User: The target is peptidoglycan-associated lipoprotein from Pseudomonadota, and the binder is a nanobody, numbered sequentially. How does it sit?

Target: MNLKQLALATAVATLLAACASTKPAETPAAPVTQAPTTQAPVTSGSEQNQVAMDPLNDPNSPLAKRSVYFAFDSSAVDGEGKTTVANHADYLKGHDKKVIIQGNTDARGSREYNLALGQRRAESVKHAMEVLGVKESQLEAVSFGKEKPKATGHSDADYAENRRADIVYQGQ

Starting design: QLQLVESGGGLVQAGGSLRLSCTASGSANSMGWFRQGPGKEREFVAVILFKSGVTYYVDSVKGRFTISRDNAKNTLYLQMNSLKSEDTAVYYCAAGRVLGGFSVYWGKGTRVTVSS

Predicted starting complex, target first:
């Protein structure tokens, strides 16, 4: 057993604490996707078919935000991340959809460390959704560590773009 | 501890095919392949998620490599077609297991050499 494997085991304990500290169930799952009260009589499409846009495909929907961002070396879901998780959790509870939660890191640190950190990030989001009532059968976590960067530069802004977990619906 | 044993590496002519295998001694939540070419760092190649069956690939192998598994045999496969000299590497099997925490397990690797 080498030092890197021992560090991974220690990091797992940190992940559990981070999940426990993110109690998004206290944040009301405000149904930001609750239909606007404006029932505009704008059904000027085909009479037989309403153009029903799935909220997953609506760029104006809160579900258009698909990423939870993290501080350096953190897997805690906080701030805007809690809101994003709550919106997707509310949708998932009402629909028979499944998601892959993809954990990512910036390029600093070893590959093995970042695979573990990415997994902790994905698991934190998954746990937050489960606490909000999403079925475990709808959720699967994966880590890419630093292997699939969103931003390839080395600025603090590029690193911040890569410190994320992405919520990806199967069959998009 | 989860044991991973790779096989199927060898010497192959450019444009040829190989199939790598990786047998796991127990269950995992995901399995995948990494590779390390001469003078390069180890890089991600492909992964399959066991619950959904969803697969991901690095761009350089899309359309040429196919990852798959046989659940009954706890065996992961990588079918490598249209091989190029840049595919020359030691290929490592990796497995992610969630058992009270997350652990990553690595095989010892199998060498693939693509000759011009």
């Amino acid at each position: 057993m080498n030092l890197k494997q021992l560090a991974l085991a220690t990091a797992v304990a940190t992940l559990l604490a981070a999940c426990a500290s993110t109690k998004p169930a206290e944040t009301p799952a405000a149904p930001v996707t609750q239909a606007p009260t404006t029932q505009a009589p704008v059904t000027s499409g085909s009479e037989q078919n309403q153009v029903a846009m799935d909220p997953l495909n609506d760029p104006n929907s809160p579900l258009a935000k698909r990423s939870v961002y993290f501080a350096f070396d953190s897997s805690a879901v906080d701030g805007e991340g809690k809101t994003t998780v709550a919106n997707h959790a509310d949708y998932l509870k009402g629909h028979d959809k499944k998601v892959i939660i993809q954990g990512n890191t910036d390029a600093r640190g070893s590959r093995e460390y970042n695979l573990a950190l990415g997994q902790r990030r994905a698991e934190s989001v998954k746990h937050a959704m489960e606490v909000l009532g999403v079925k475990e059968s709808q959720l699967e976590a994966v880590s890419f560590g630093k292997e699939k960067p969103k931003a390839t530069g080395h600025s603090d802004a590029d690193y911040a773009e890569n410190r994320r977990a992405d919520i990806v619906y199967q069959g998009q | 501890q989860l044991q991973l044993v790779e096989s199927g590496g060898g010497l192959v002519q450019a444009g040829g095919s190989l199939r790598l295998s990786c047998t796991a001694s127990g269950s995992a939540n995901s399995m995948g392949w990494f590779r390390q070419g001469p003078g390069k760092e180890r890089e991600f190649v492909a992964v399959i998620l066991f619950k959904s069956g969803v697969t991901y690939y690095v761009d350089s192998v899309k359309g040429r490599f196919t990852i798959s598994r046989d659940n009954a045999k706890n065996t992961l496969y990588l079918q490598m077609n249209s091989l190029k000299s840049e595919d020359t590497a030691v290929y490592y099997c990796a497995a992610g297991r969630v058992l009270g925490g997350f652990s990553v397990y690595w095989g010892k690797g199998t060498r693939v050499t693509v000759s011009s």

Reply: All structures and binding effects here are computed, not measured. Binder L49, K51 and S52 lie along the target strand around E140, with K51 forming a salt bridge to target E136. Binder Y56 meets target Q102 and F144, while binder F102 rests on the target helix at A116 and Q119.

User: What would you expect from V47→W/F50→K/V54→L?

Reply: Weaker binding, likely, so the start remains the running best. L54 keeps target I100 but loses Q170, and the other replacements only graze the target. The binder shifts, losing its Y56 hydrogen bond and its F34 contacts with target R111 and E147.

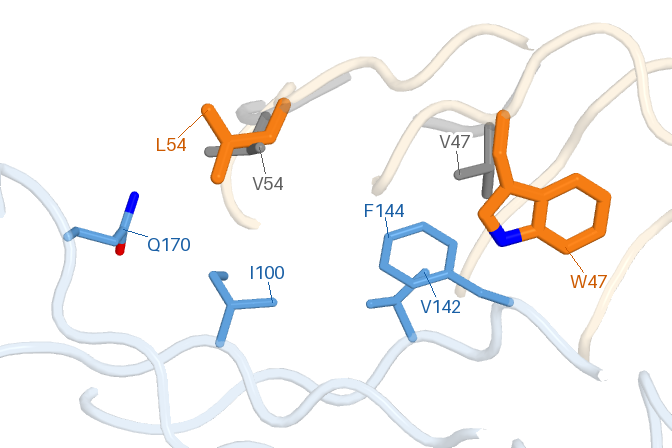
V54→L and V47→W, with old side chains gray, new ones orange, and target I100, V142, F144 and Q170 blue. Throughout, dashed lines are the polar contacts of just the one model drawn; the description keeps to bonds found in a majority of the models.

User: Does M31→Q/V54→I/G100→E weaken or strengthen the association?

Reply: It is predicted to weaken it. I54 retains valine's partners, and the other two positions make no lasting contact before or after. The binder shifts, but the contacts don't explain the loss.

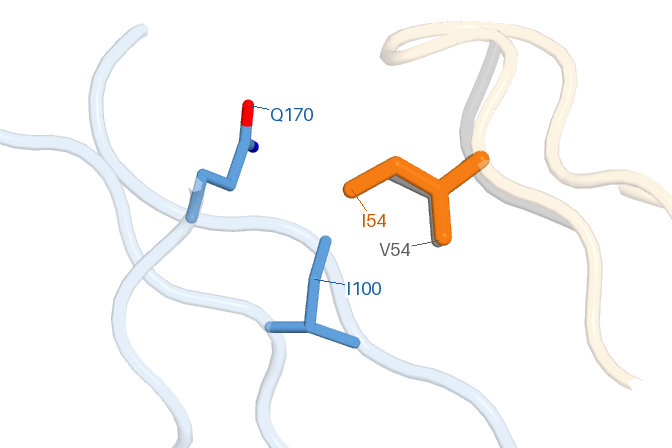
V54→I beside target I100 and Q170.

User: Say we engineer in F50→I/G96→M/V104→L. Gain, loss, or no real change?

Reply: A predicted gain, and the new running best. Two previously idle positions reach the target helix: M96 meets its L115 and Q119, and L104 its E112 and L115. Binder V98 also gains target Q119, and F102 trades target A116 for R120 and E123. Longer nonpolar side chains plausibly cover the helix better, though no replacement is isolated.

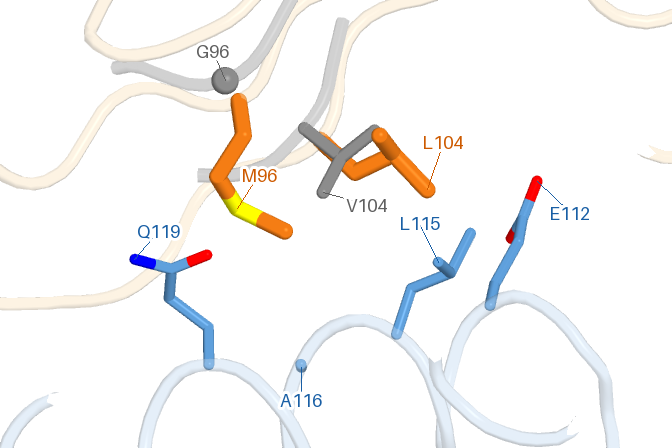
V104→L and G96→M with target E112, L115, A116 and Q119.

User: K51→V/S52→N: keep or toss?

Reply: Toss; predicted binding worsens greatly, and the candidate cannot be placed reliably. Valine cannot reproduce lysine's salt bridge or its hydrogen bonds to the backbone of target E136 and L139. Asparagine may also fit poorly where serine bonds to target E140.

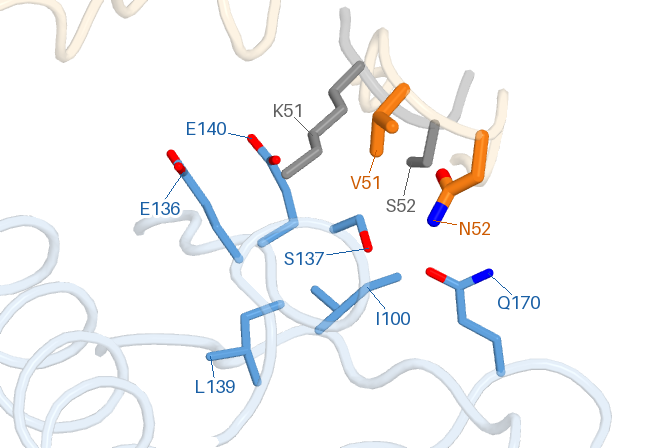
K51→V and S52→N near target E136, L139 and E140.

User: Hypothetically, would N29→Y/I50→H/S52→K make binding worse or better?

Reply: Much worse, in the prediction, with no dependable placement. Binder N29 and I50 only brush target E140, whereas S52 hydrogen-bonds to it, so losing that small serine is the likeliest cause.

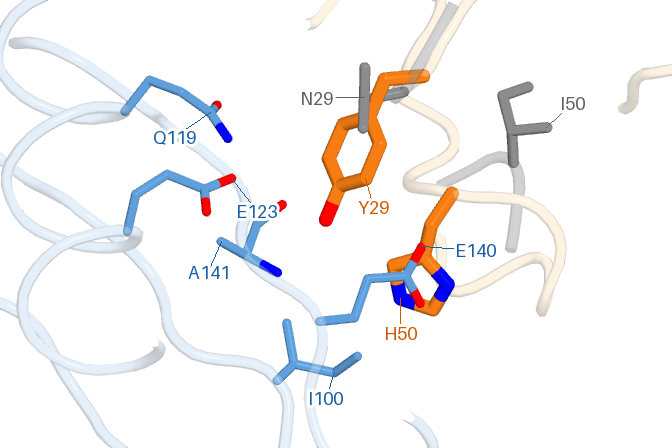
N29→Y and I50→H overlaid on the earlier pose, near target E140 and A141.

User: What would you expect from L49→H/Y56→A/F102→E?

Reply: Probably far weaker binding, with the pose unresolved. The replacements remove leucine from target I100 and V142, tyrosine from Q102 and F144, and phenylalanine from the helix. Any of these could matter.

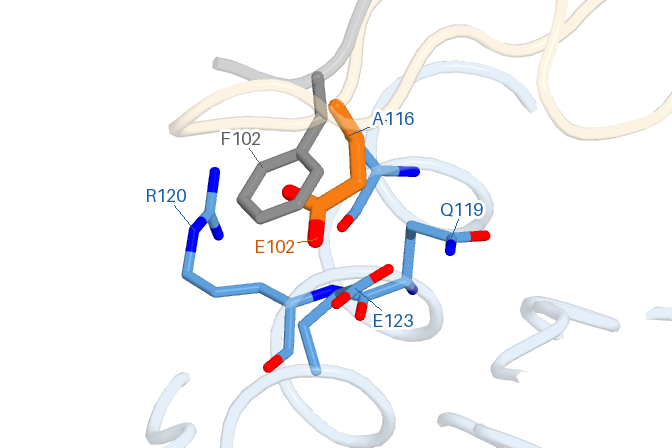
F102→E overlaid on the earlier pose, by target Q119, R120 and E123.

User: Does L49→Y/F102→D/L104→N weaken or strengthen the association?

Reply: It sharply weakens the modelled association. Y49 gains a hydrogen bond to the backbone of target S143 but loses I100 and E140 as the binder moves. D102 and N104 both leave the helix, suggesting that short polar side chains cover it poorly.

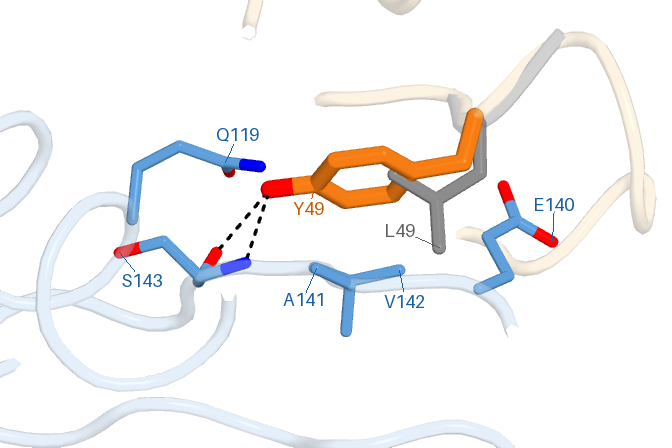
L49→Y near target E140, V142 and S143, with the old binder overlaid on the new pose.

User: Say we introduce K51→E/Y56→D/F102→I. Gain, loss, or no real change?

Reply: A large predicted loss. E51 gives up the salt bridge and brings negative charge close to target E140, which probably repels it. D56 holds no steady contact, and binder Y57 loses its backbone hydrogen bond to target K148. I102 still lies against the helix.

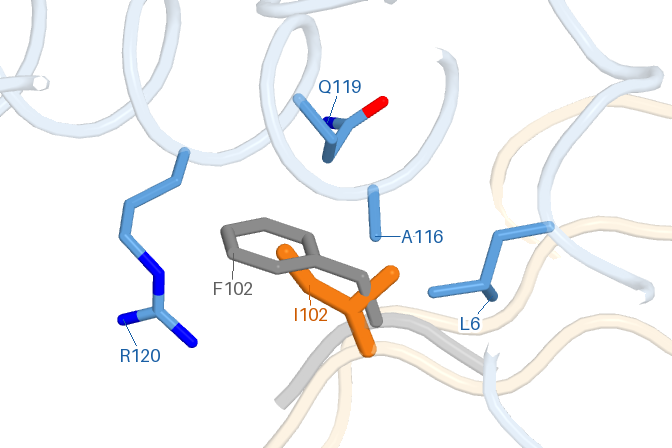
F102→I near target A116, Q119 and R120, with the old binder overlaid on the new pose.

User: Y56→N/L104→G: keep or toss?

Reply: Toss; computed binding falls steeply, and no trustworthy pose emerges. Asparagine lacks the ring that covers target F144, and glycine has no side chain to offer target E112 and L115, so two patches probably suffer together.

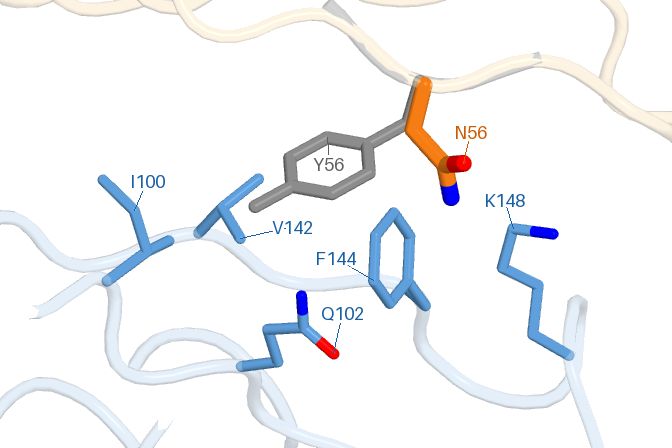
Y56→N overlaid on the earlier pose, beside target Q102 and F144.

User: Would I50→H/V98→T/S103→K make binding worse or better?

Reply: Better, as predicted binding goes, making this candidate the running best. The binder shifts, and T98 reaches target E123 as well as Q119, polar neighbours that may suit its hydroxyl. Position 50 still skims target E140 and 103 stays free, so the cause is uncertain.

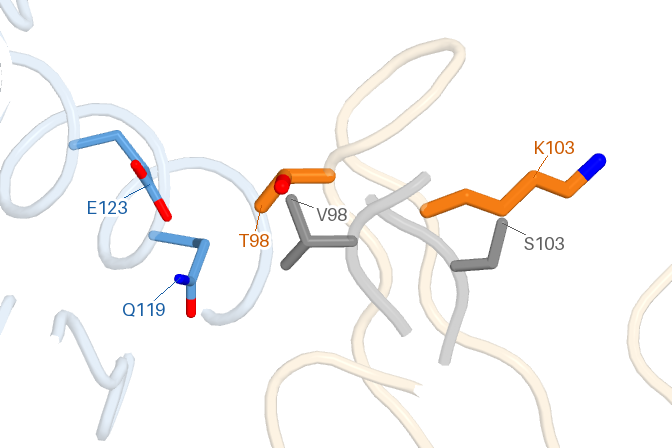
V98→T and S103→K with target Q119 and E123.

User: What would you expect from H50→L/M96→R/T98→V?

Reply: Weaker binding, likely. Methionine rests against target L115 and Q119, whereas arginine only grazes the surface, perhaps because its charge suits that leucine poorly. The pose moves: V98 loses target E123, F102 exchanges target R120 and E123 for L115, and binder L104 loses that same leucine.

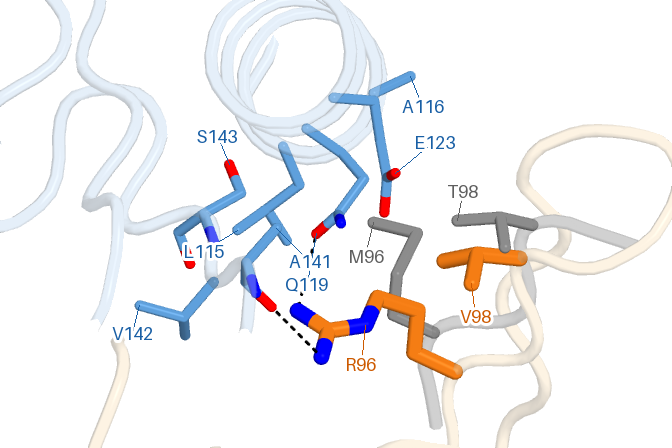
M96→R and T98→V with target L115, Q119 and E123.

User: Does L49→V/F102→M weaken or strengthen the association?

Reply: It weakens the predicted association. In a shifted pose, M102 keeps phenylalanine's partners and adds target A116, but the shorter V49 no longer reaches target I100. That lost hydrophobic contact may be responsible.

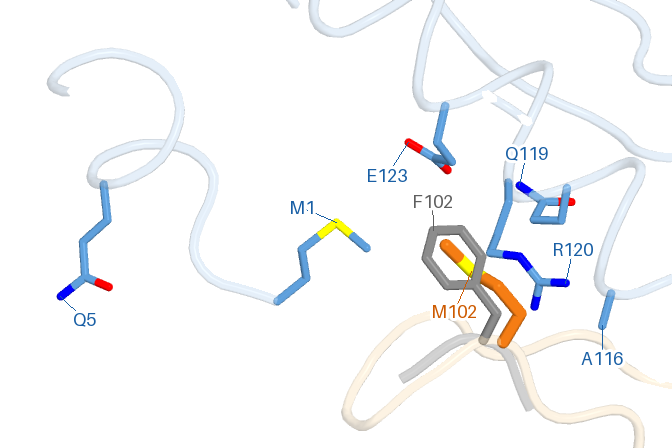
F102→M beside target A116, Q119, R120 and E123.

User: Say we engineer in T98→V/F102→H. Gain, loss, or no real change?

Reply: A computed gain, carried forward as the running best. V98 keeps target Q119 and E123, so those contacts need no hydroxyl. H102 keeps target Q119 and R120 but loses E123, and the shifted binder settles Y56 against target Q102. A polar ring may suit this polar stretch of helix, though the contacts give no clear explanation.

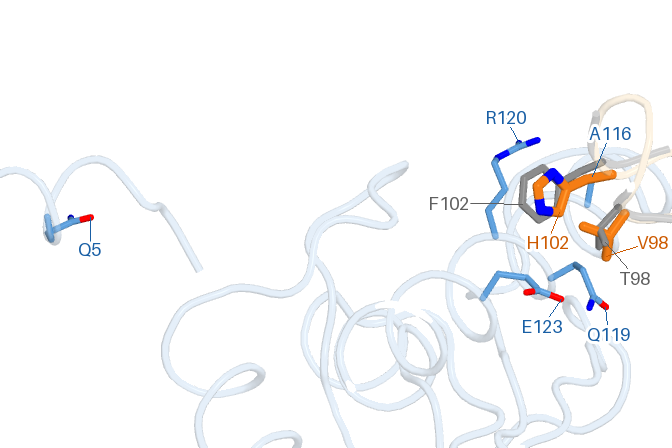
F102→H and T98→V with target Q119, R120 and E123.

User: K51→H/Y56→N: keep or toss?

Reply: Toss; expected binding is far worse. H51 retains target E140 but loses the bonds to E136 and L139, probably lacking lysine's reach and charge. As the binder moves, N56 keeps target F144 and bonds to K148, but gives up I100 and Q102.

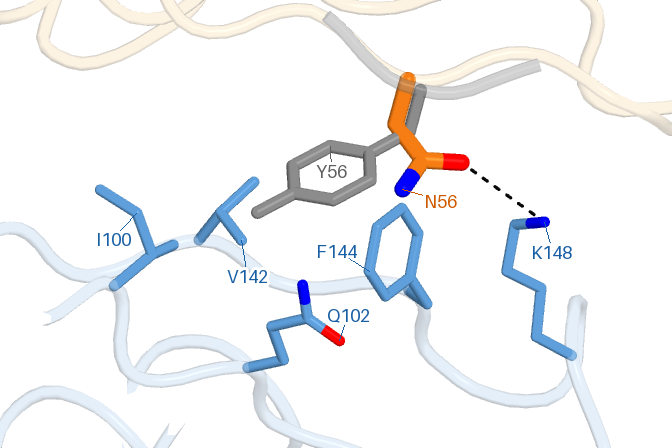
Y56→N among target I100, Q102, F144 and K148.

User: Hypothetically, would S52→N/V98→L/G101→R make binding worse or better?

Reply: Much worse by prediction, with no credible placement. Serine's hydrogen bonding to target E140 is again at stake, although extra bulk near the helix or lost glycine flexibility could contribute.

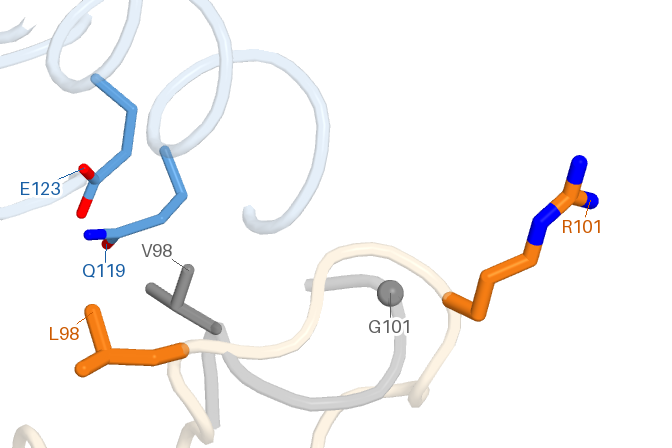
V98→L and G101→R overlaid on the earlier pose, near target Q119 and E123.

User: What would you expect from N29→Q/Y56→L?

Reply: Far weaker binding, probably. The pose shifts, adding hydrogen bonds from Q29 to the backbone of target A141 and from H102 to target E123. However, L56 keeps only target F144, losing I100 and Q102. Hydrophobicity alone seems a poor substitute for tyrosine's ring and hydroxyl.

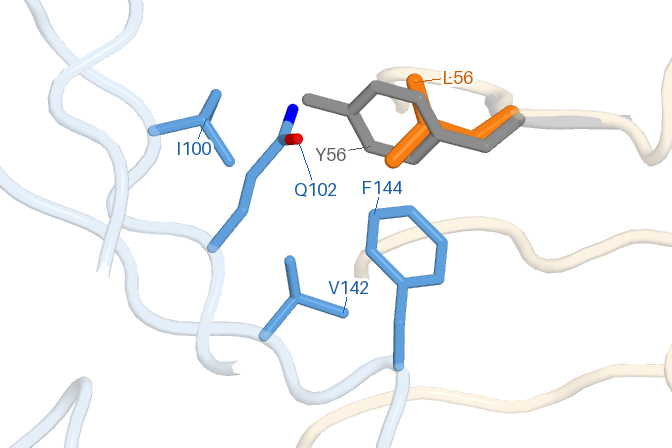
Y56→L among target I100, Q102, V142 and F144.

User: Which design comes out best, and what does this target want?

Reply: The best carries F50→H/G96→M/F102→H/S103→K/V104→L relative to the start, with far better predicted binding and a confidently modelled interface.

Final design: QLQLVESGGGLVQAGGSLRLSCTASGSANSMGWFRQGPGKEREFVAVILHKSGVTYYVDSVKGRFTISRDNAKNTLYLQMNSLKSEDTAVYYCAAMRVLGGHKLYWGKGTRVTVSS

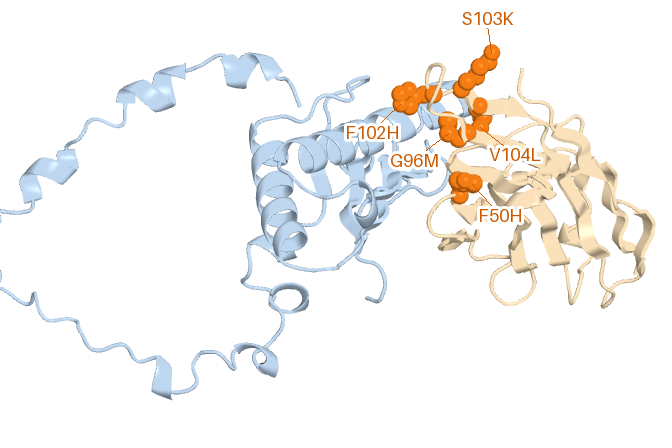
The final complex, with the target pale blue, the binder pale orange, and side chains differing from the start as orange spheres.

Along the target's strands, the predictions favor binder L49 for hydrophobic contact, K51 for reach and positive charge toward target E136, a small S52 hydrogen-bonding to target E140, and Y56 spanning target I100, Q102 and F144. Binder F34, R42, F44 and Y57 add support at target R111, E147 and K148.

Along the helix from target E112 to E123, they favor nonpolar binder M96 and L104, a compact valine or threonine at 98, and a ring such as histidine at 102.

They argue against replacing binder K51, S52 or Y56, since every such candidate fares far worse. Acids at 102, arginine at 96, and asparagine or glycine at 104 also look best avoided. Because replacements always come in groups, each single-position preference remains an inference.